Q: How does an antibody grip a surface where acidic side chains lie among aromatic and aliphatic ones? Covering the greasy groups pays, but stripping water from an unpaired charge costs. My target is the ribosomal silencing factor RsfS from Actinomycetota, and my binder is an Fv.

Target: MNNQGKSPDLKSLEQRVRPSNPGGEPDPAVIHDRVRRAATIAVDLKADEVKILDMRELVTYTDYLLLCTGRNSRLTKRIAEDIGFKLKEEAGLLPRGTEGTSDGDWILLDFLDFVVHIFTPEAREFYRLDTLWKQAPVEVVS

Starting design: VH: QVQLVQSGAEVKKPGASVKVSCKAFGYTFTDYAIHWVRQAPGQGLEWVGWIDPKGGRKRYAQKFQGRVTMTRDTSISTAYMELSRLRSDDTAVYYCARGGEEVPQAMDSWGQGTMVTVSS VL: DIQMTQSPSSVSASVGDRVTIACQASQYRISIFNWYQQRPGKAPQLLIYAANMLQSGVPSRFSGSGSGTDFTLTINSLQPEDFATYYCQQFSPNSLTFGGGTKLEIK

Predicted starting complex, target first:
């Protein structure tokens, strides 16, 4: 594998810059189904402003971002826990990285082909990831 | 047009506290984050923390948790950083910086820096 | 915290040269990635934000690229005023860290 994430002299030859999936590349439709499943788990737990951003034409490190808001840090932690548990149980899918669970105001679950961002309302407004990626096509999930 | 003006240099003894001010000009103070970053002589940049002047929400780098307090006074568009129980390795230039409009975590305007010297 | 490994630590180059500075994050994750220039005795200045967005007022000879764990700053057609130290910076949940810096010396 090109396991180091090569310097810019190799950039023009690579179409995607992310770690390899342990089980091989998933079907694009499966990736979309997985991020939608994560979104519906969040909605079922009463998350607000649940959006899937299509990143495929904008970046190489992931295909989708899921943004959602839990009303407080207790809820953001529960959303993160349930997404992790249910995706593992249903699809054998584990995040490669998890951050922010101790504070809970911004939690990140990195599933490689999609990334989940869970915010409190104040954190959603303060960090403004929506604005950073305003060019991405958006799917609102309710 | 955006300008951040910091208080003057400080000389402190170990164990003391220092409070550095950062007054903002040329923009709406409460709309932008304020970061604090320090740089020891001849060394690189080290993030100390940030404050959202709207509401006063703040976050400190783990290294400074328990020794730093960030505050602001919105009536005079001024942010403050107080560092307590100073040690000689706290000797550094302390910068305030404004977070960007699109990316608050990109520091798009910087104060001139405040040298804090801690000597026995 | 994510550690940022910046290379080289210093580089000497001539006016007109192309210089590339690399930065590698210790872990893959979605983060906001920025570049700063610091002239001797001055505060840092933002050059590039969000990996590849040129800050207003920064000459077009500066460019940024990369994603994932690997990011670069490229200076095309180096000018005398580019003598400075350059820092990468990442931001992710509970982590905002700078690279160790690259000192660019003009021959």

A: Every structure and binding verdict here comes from computation, not experiment. The starting design has no reliably predicted pose. Binder residues carry HC or LC, for heavy or light chain, and are numbered sequentially along each; all other residues are the target's.

Q: Should I prioritize HC p.Asp52Leu when choosing which binders to make?

A: No, predicted binding falls. The substitution trades a carboxylate in CDR-H2 for a hydrocarbon, but neither version docks convincingly, so contacts cannot explain the drop.

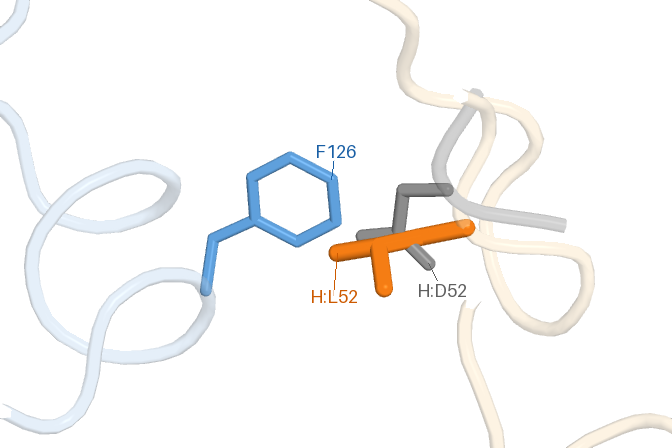
HC p.Asp52Leu near target Phe126, with the old side chain gray, the new one orange and the target's residues blue. Dashes in these pictures mark polar contacts in a single prediction; the text goes by what most predictions agree on, which may be fewer bonds.

Q: Tell me whether HC p.Asp31Ser + HC p.Glu102Leu + HC p.Pro104Glu affects binding.

A: It seems to: modelled binding weakens. CDR-H1 loses an acid, while CDR-H3 has its acid relocated and loses a rigid proline. The pose remains uncertain, and no single substitution can be blamed.

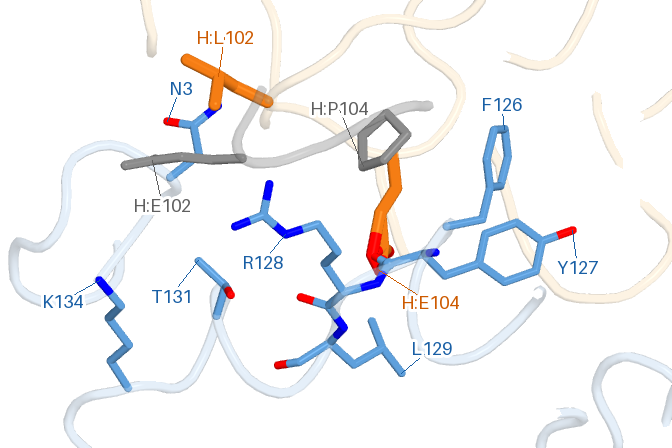
HC p.Glu102Leu + HC p.Pro104Glu, with target residues including Phe126, Tyr127, Arg128 and Thr131.

Q: Would HC p.Arg57Tyr bind less well than the starting design?

A: No, it is predicted to bind far better, and becomes the best design so far. A definite pose appears, with this CDR-H2 tyrosine hydrogen-bonding to Asp105 and resting against both Asp105 and Phe126. A ring tipped with a hydroxyl plausibly suits a spot where an acid adjoins an aromatic.

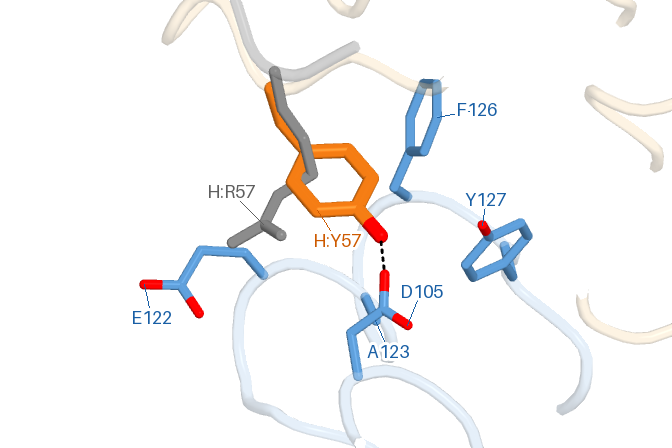
HC p.Arg57Tyr, with target Asp105, Glu122, Ala123, Phe126 and Tyr127.

Q: Building on that, is HC p.Asp52Glu + LC p.Arg29Gly + LC p.Phe91Tyr worth prioritizing?

A: No, expected binding falls sharply. HC position 52 still meets Phe126, and LC position 91 still meets Trp106 and Tyr127. In CDR-L1, however, glycine gives up the salt bridge to Glu99 and offers only a backbone hydrogen bond to Asp110. The binder shifts, gaining contacts at Glu99 and Arg96 but losing others at Thr131 and Leu132. The missing charge pair may contribute, though this mutant does not isolate it.

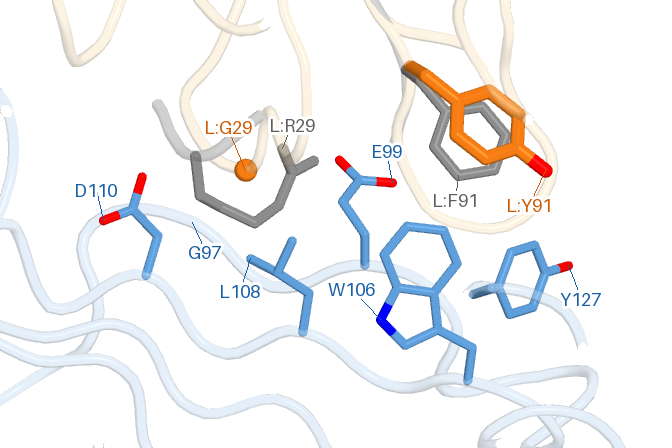
LC p.Arg29Gly + LC p.Phe91Tyr near target Glu99, Trp106, Asp110 and Tyr127, with the old binder overlaid on the new pose.

Q: Does HC p.Tyr57Thr affect binding?

A: It seems to: predicted binding weakens. Threonine merely grazes Glu122, and the tyrosine's contacts with Asp105 and Phe126 disappear. It keeps a hydroxyl, but probably lacks the reach to use it.

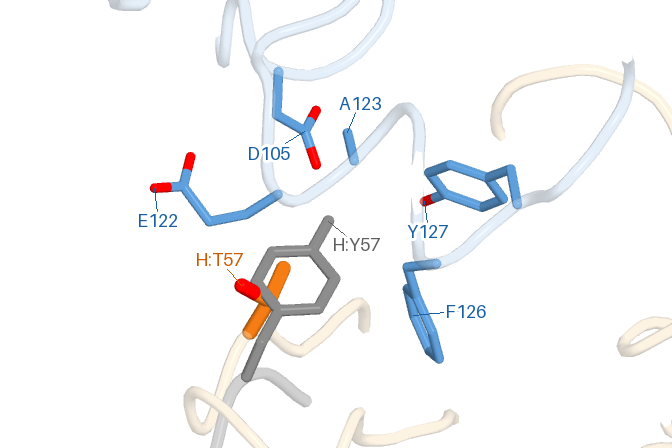
HC p.Tyr57Thr, with target residues including Asp105, Glu122 and Phe126.

Q: Would HC p.Ala33Lys + LC p.Tyr28Thr + LC p.Phe91Tyr bind less well than the best design so far?

A: Yes, far less well in the model. The CDR-H1 lysine keeps alanine's contact with Phe126 and pairs with Glu125, but sits near the positive Arg128. LC Tyr28 lies against Pro19 and Tyr61, whereas threonine just brushes Glu14. In the shifted pose, LC Tyr91 leaves Trp106 and scarcely reaches Tyr127. Repulsion and lost packing could both matter.

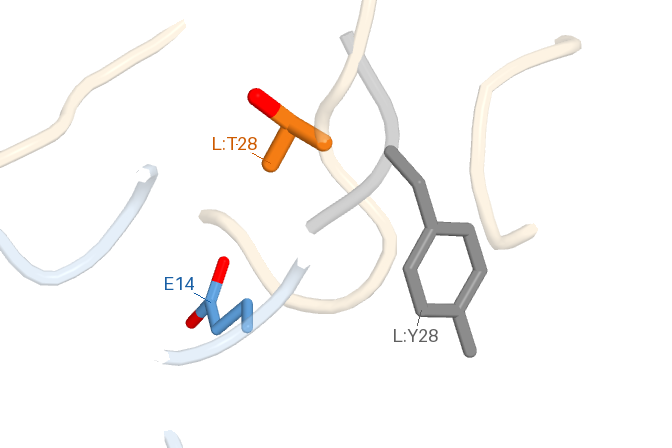
LC p.Tyr28Thr near target Glu14, with the old binder overlaid on the new pose.

Q: Should I prioritize HC p.Tyr57Glu?

A: No, computed binding falls steeply, and no dependable pose remains. Presumably it hurts to remove the ring from Phe126, and a carboxylate would be a poor neighbor for Asp105.

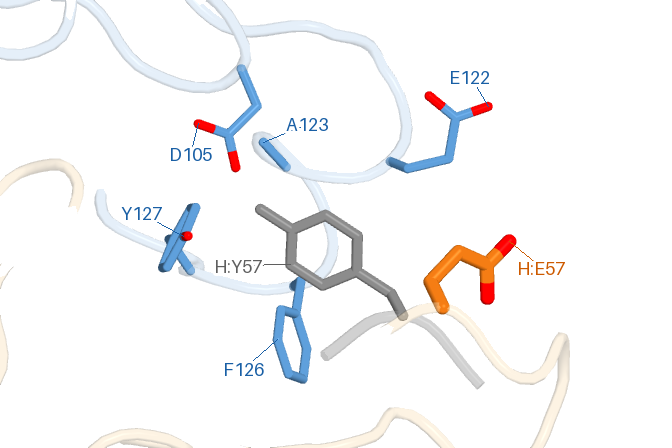
HC p.Tyr57Glu, with target residues including Asp105, Glu122 and Phe126.

Q: Tell me whether HC p.Gly100Thr changes binding.

A: It doesn't appear to in the prediction. This CDR-H3 glycine hardly reaches Arg128, and threonine finds no lasting partner, although the pose moves. The substitution is not carried forward.

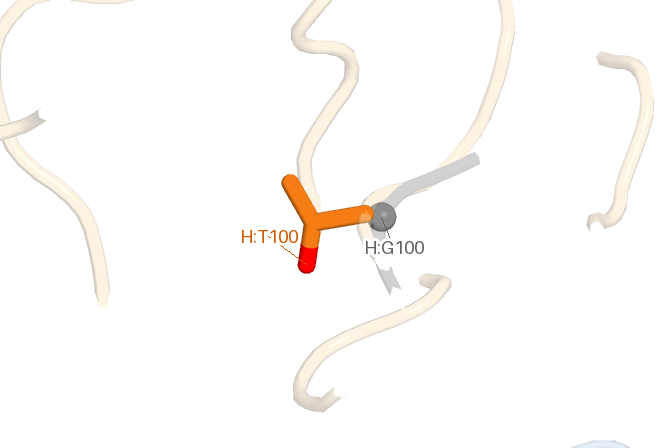
HC p.Gly100Thr, with no target residue close enough to draw.

Q: Would LC p.Phe91Tyr alone bind less well than the best design so far?

A: Yes, it is predicted to. Either ring at this CDR-L3 position sits against Trp106 and Tyr127, and tyrosine even adds a hydrogen bond to Tyr127. The contacts alone don't explain the loss. Perhaps that bond fails to repay the cost of desolvating the hydroxyl and shifting the pose.

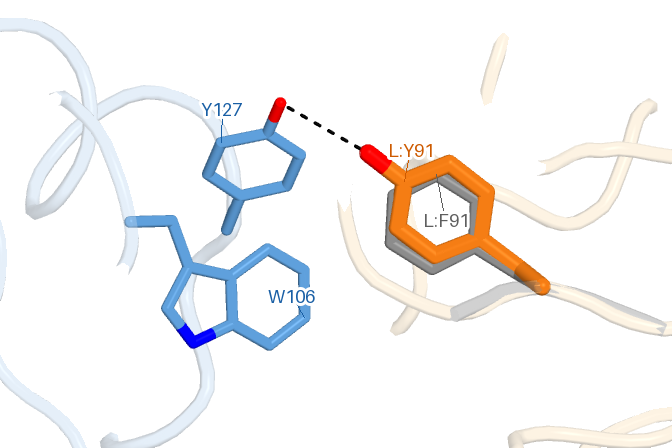
LC p.Phe91Tyr near target Trp106 and Tyr127, with the old binder overlaid on the new pose.

Q: Does HC p.Tyr57Val deserve priority?

A: No, predicted binding drops a long way, and the pose becomes uncertain. Hydrophobicity alone seems insufficient. Like arginine, threonine and glutamate, valine cannot offer both a ring for Phe126 and a hydrogen bond for Asp105.

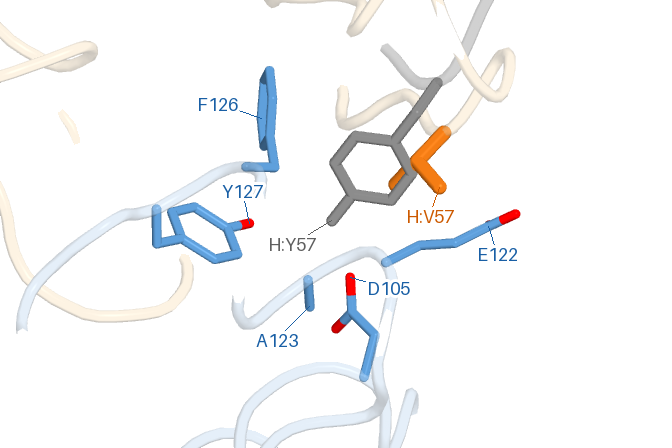
HC p.Tyr57Val, with target residues including Asp105, Phe126 and Tyr127.

Q: Tell me whether LC p.Pro93Val affects binding.

A: It seems to: modelled binding improves greatly, making this the best design so far. Valine keeps proline's contacts with Trp106 and Leu108 and also reaches Glu99. As the pose adjusts, LC Ile30 settles onto Leu108 and Asp110, and HC Arg59 onto Asp105. Contacts with Pro19 and Leu132 go, as does the hydrogen bond from HC Gln105 to the Tyr127 backbone. A branched side chain on a freer CDR-L3 backbone may fit the target's strands better.

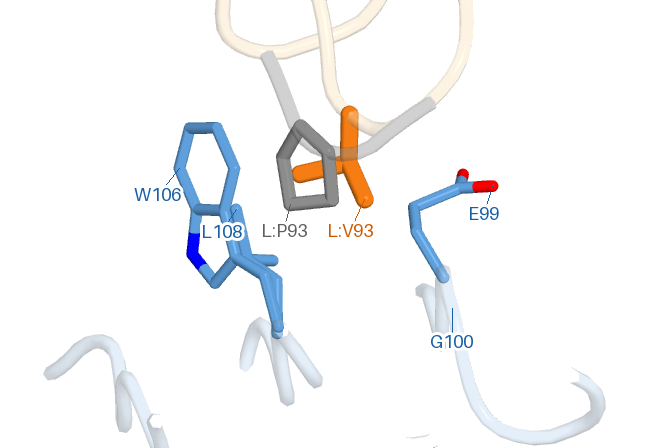
LC p.Pro93Val, with target Glu99, Gly100, Trp106 and Leu108.

Q: With that valine kept, would LC p.Arg29Thr bind less well?

A: Yes, weaker binding is expected. The salt bridge to Glu99 vanishes, and threonine only skims Tyr61. The binder moves, gaining contacts at Val17 and Pro19 while losing packing at Asp105 and Asp110. Together with the glycine mutant, this suggests that Glu99 favors a long, positive partner.

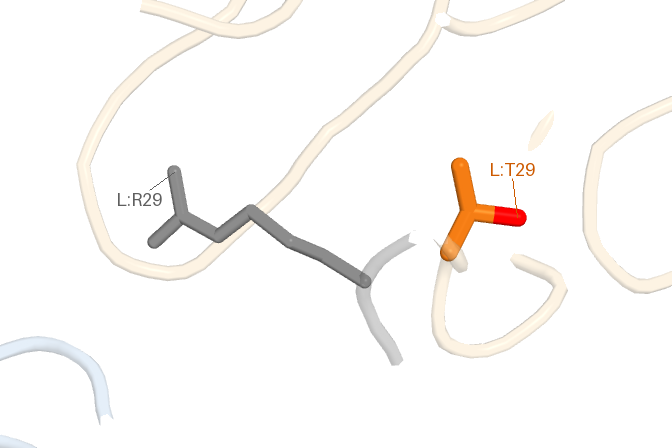
LC p.Arg29Thr, with the old binder overlaid on the new pose and no target residue close enough to draw.

Q: Should I prioritize LC p.Met53Arg?

A: There is no particular reason to; predicted binding is about the same, so methionine stays. This CDR-L2 position exchanges packing against Pro8 for a hydrogen bond to the Leu132 backbone. The shifted pose restores contacts with Tyr127 and Leu132 but loses HC Arg59's packing on Asp105, so gains and losses may cancel.

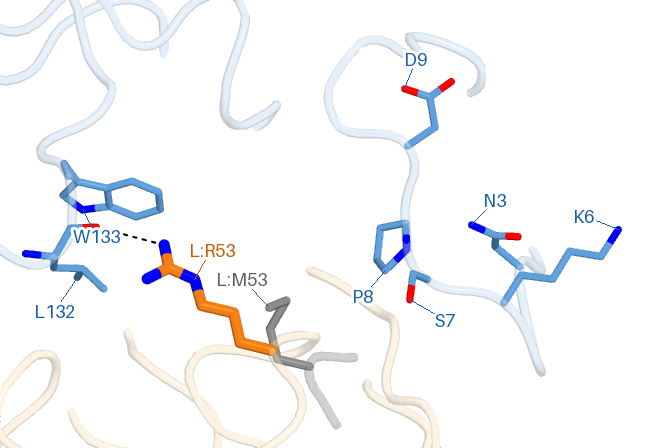
LC p.Met53Arg, with target residues including Pro8, Asp9 and Leu132.

Q: Does HC p.Asp52Asn affect binding?

A: Not appreciably in the model, so aspartate stays. Both side chains lie against Phe126, though a hydrogen bond from HC Tyr57 to Tyr127 is lost. The negative charge itself looks dispensable here.

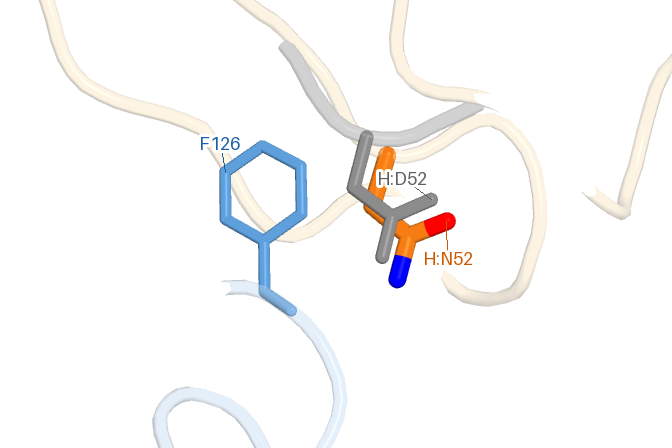
HC p.Asp52Asn beside target Phe126.

Q: Would HC p.Asp31Trp + HC p.Trp50Phe + LC p.Met53Trp bind less well than the best design so far?

A: No, it is predicted to bind better, and all three substitutions are kept. Where methionine meets only Pro8, LC Trp53 spreads across Asn3, Lys6, Ser7, Pro8 and Asp9. HC Trp31 only brushes Arg128, losing a backbone hydrogen bond to it. HC Phe50 keeps Phe126 but lets go of Tyr127, and HC Pro104 moves from Arg128 to Phe126. The broad indole against the target's N-terminal loop is a tempting explanation, but the credit cannot be divided.

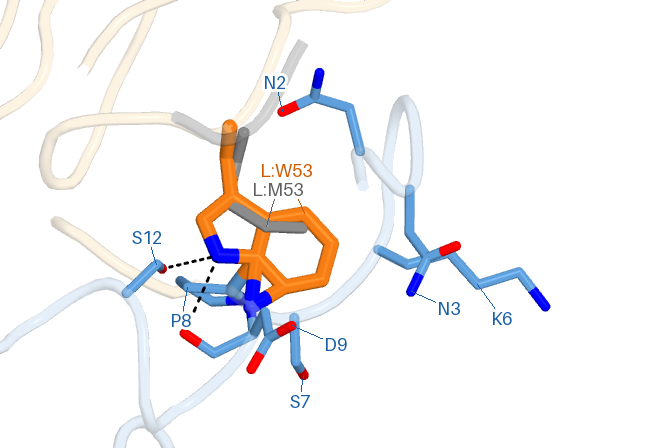
LC p.Met53Trp, with target residues including Asn3, Lys6, Ser7, Pro8 and Asp9.

Q: Which design ranks highest overall?

A: That last mutant, which differs from the start by HC p.Asp31Trp + HC p.Trp50Phe + HC p.Arg57Tyr + LC p.Met53Trp + LC p.Pro93Val. Its interface is confidently modelled, and its predicted binding is far better than the starting design's.

Its sequence: VH: QVQLVQSGAEVKKPGASVKVSCKAFGYTFTWYAIHWVRQAPGQGLEWVGFIDPKGGYKRYAQKFQGRVTMTRDTSISTAYMELSRLRSDDTAVYYCARGGEEVPQAMDSWGQGTMVTVSS VL: DIQMTQSPSSVSASVGDRVTIACQASQYRISIFNWYQQRPGKAPQLLIYAANWLQSGVPSRFSGSGSGTDFTLTINSLQPEDFATYYCQQFSVNSLTFGGGTKLEIK

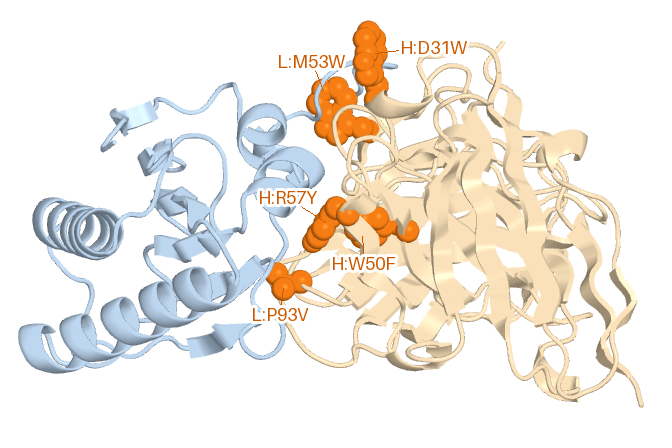
The whole final complex, with the target pale blue, the binder pale orange and side chains that differ from the start as orange spheres.

Q: So what does this target want from a binder?

A: The predictions favor tyrosine at HC 57, bonding to Asp105 and covering the helix around Phe126, a residue also contacted by HC Ala33, HC Phe50, HC Asp52 and HC Pro104. Over the strands bearing Trp106 and Leu108, they favor nonpolar side chains: phenylalanine at LC 91 and valine at LC 93, supported by LC Ile30.

The target's acids take positive partners in the model. LC Arg29 pairs with Glu99, HC Lys54 with Glu125, and HC Arg59 with Asp103 and Asp105, though only the first pairing is probed by substitution. Tryptophan at LC 53 covers the loop around Pro8, but its support comes only from a combined mutant.

The predictions argue against short or charged residues at HC 57, an added hydroxyl at LC 91, proline at LC 93 and removal of the arginine at LC 29. At HC 52, they accept aspartate or asparagine and disfavor leucine, although that last comparison lacks a reliable pose.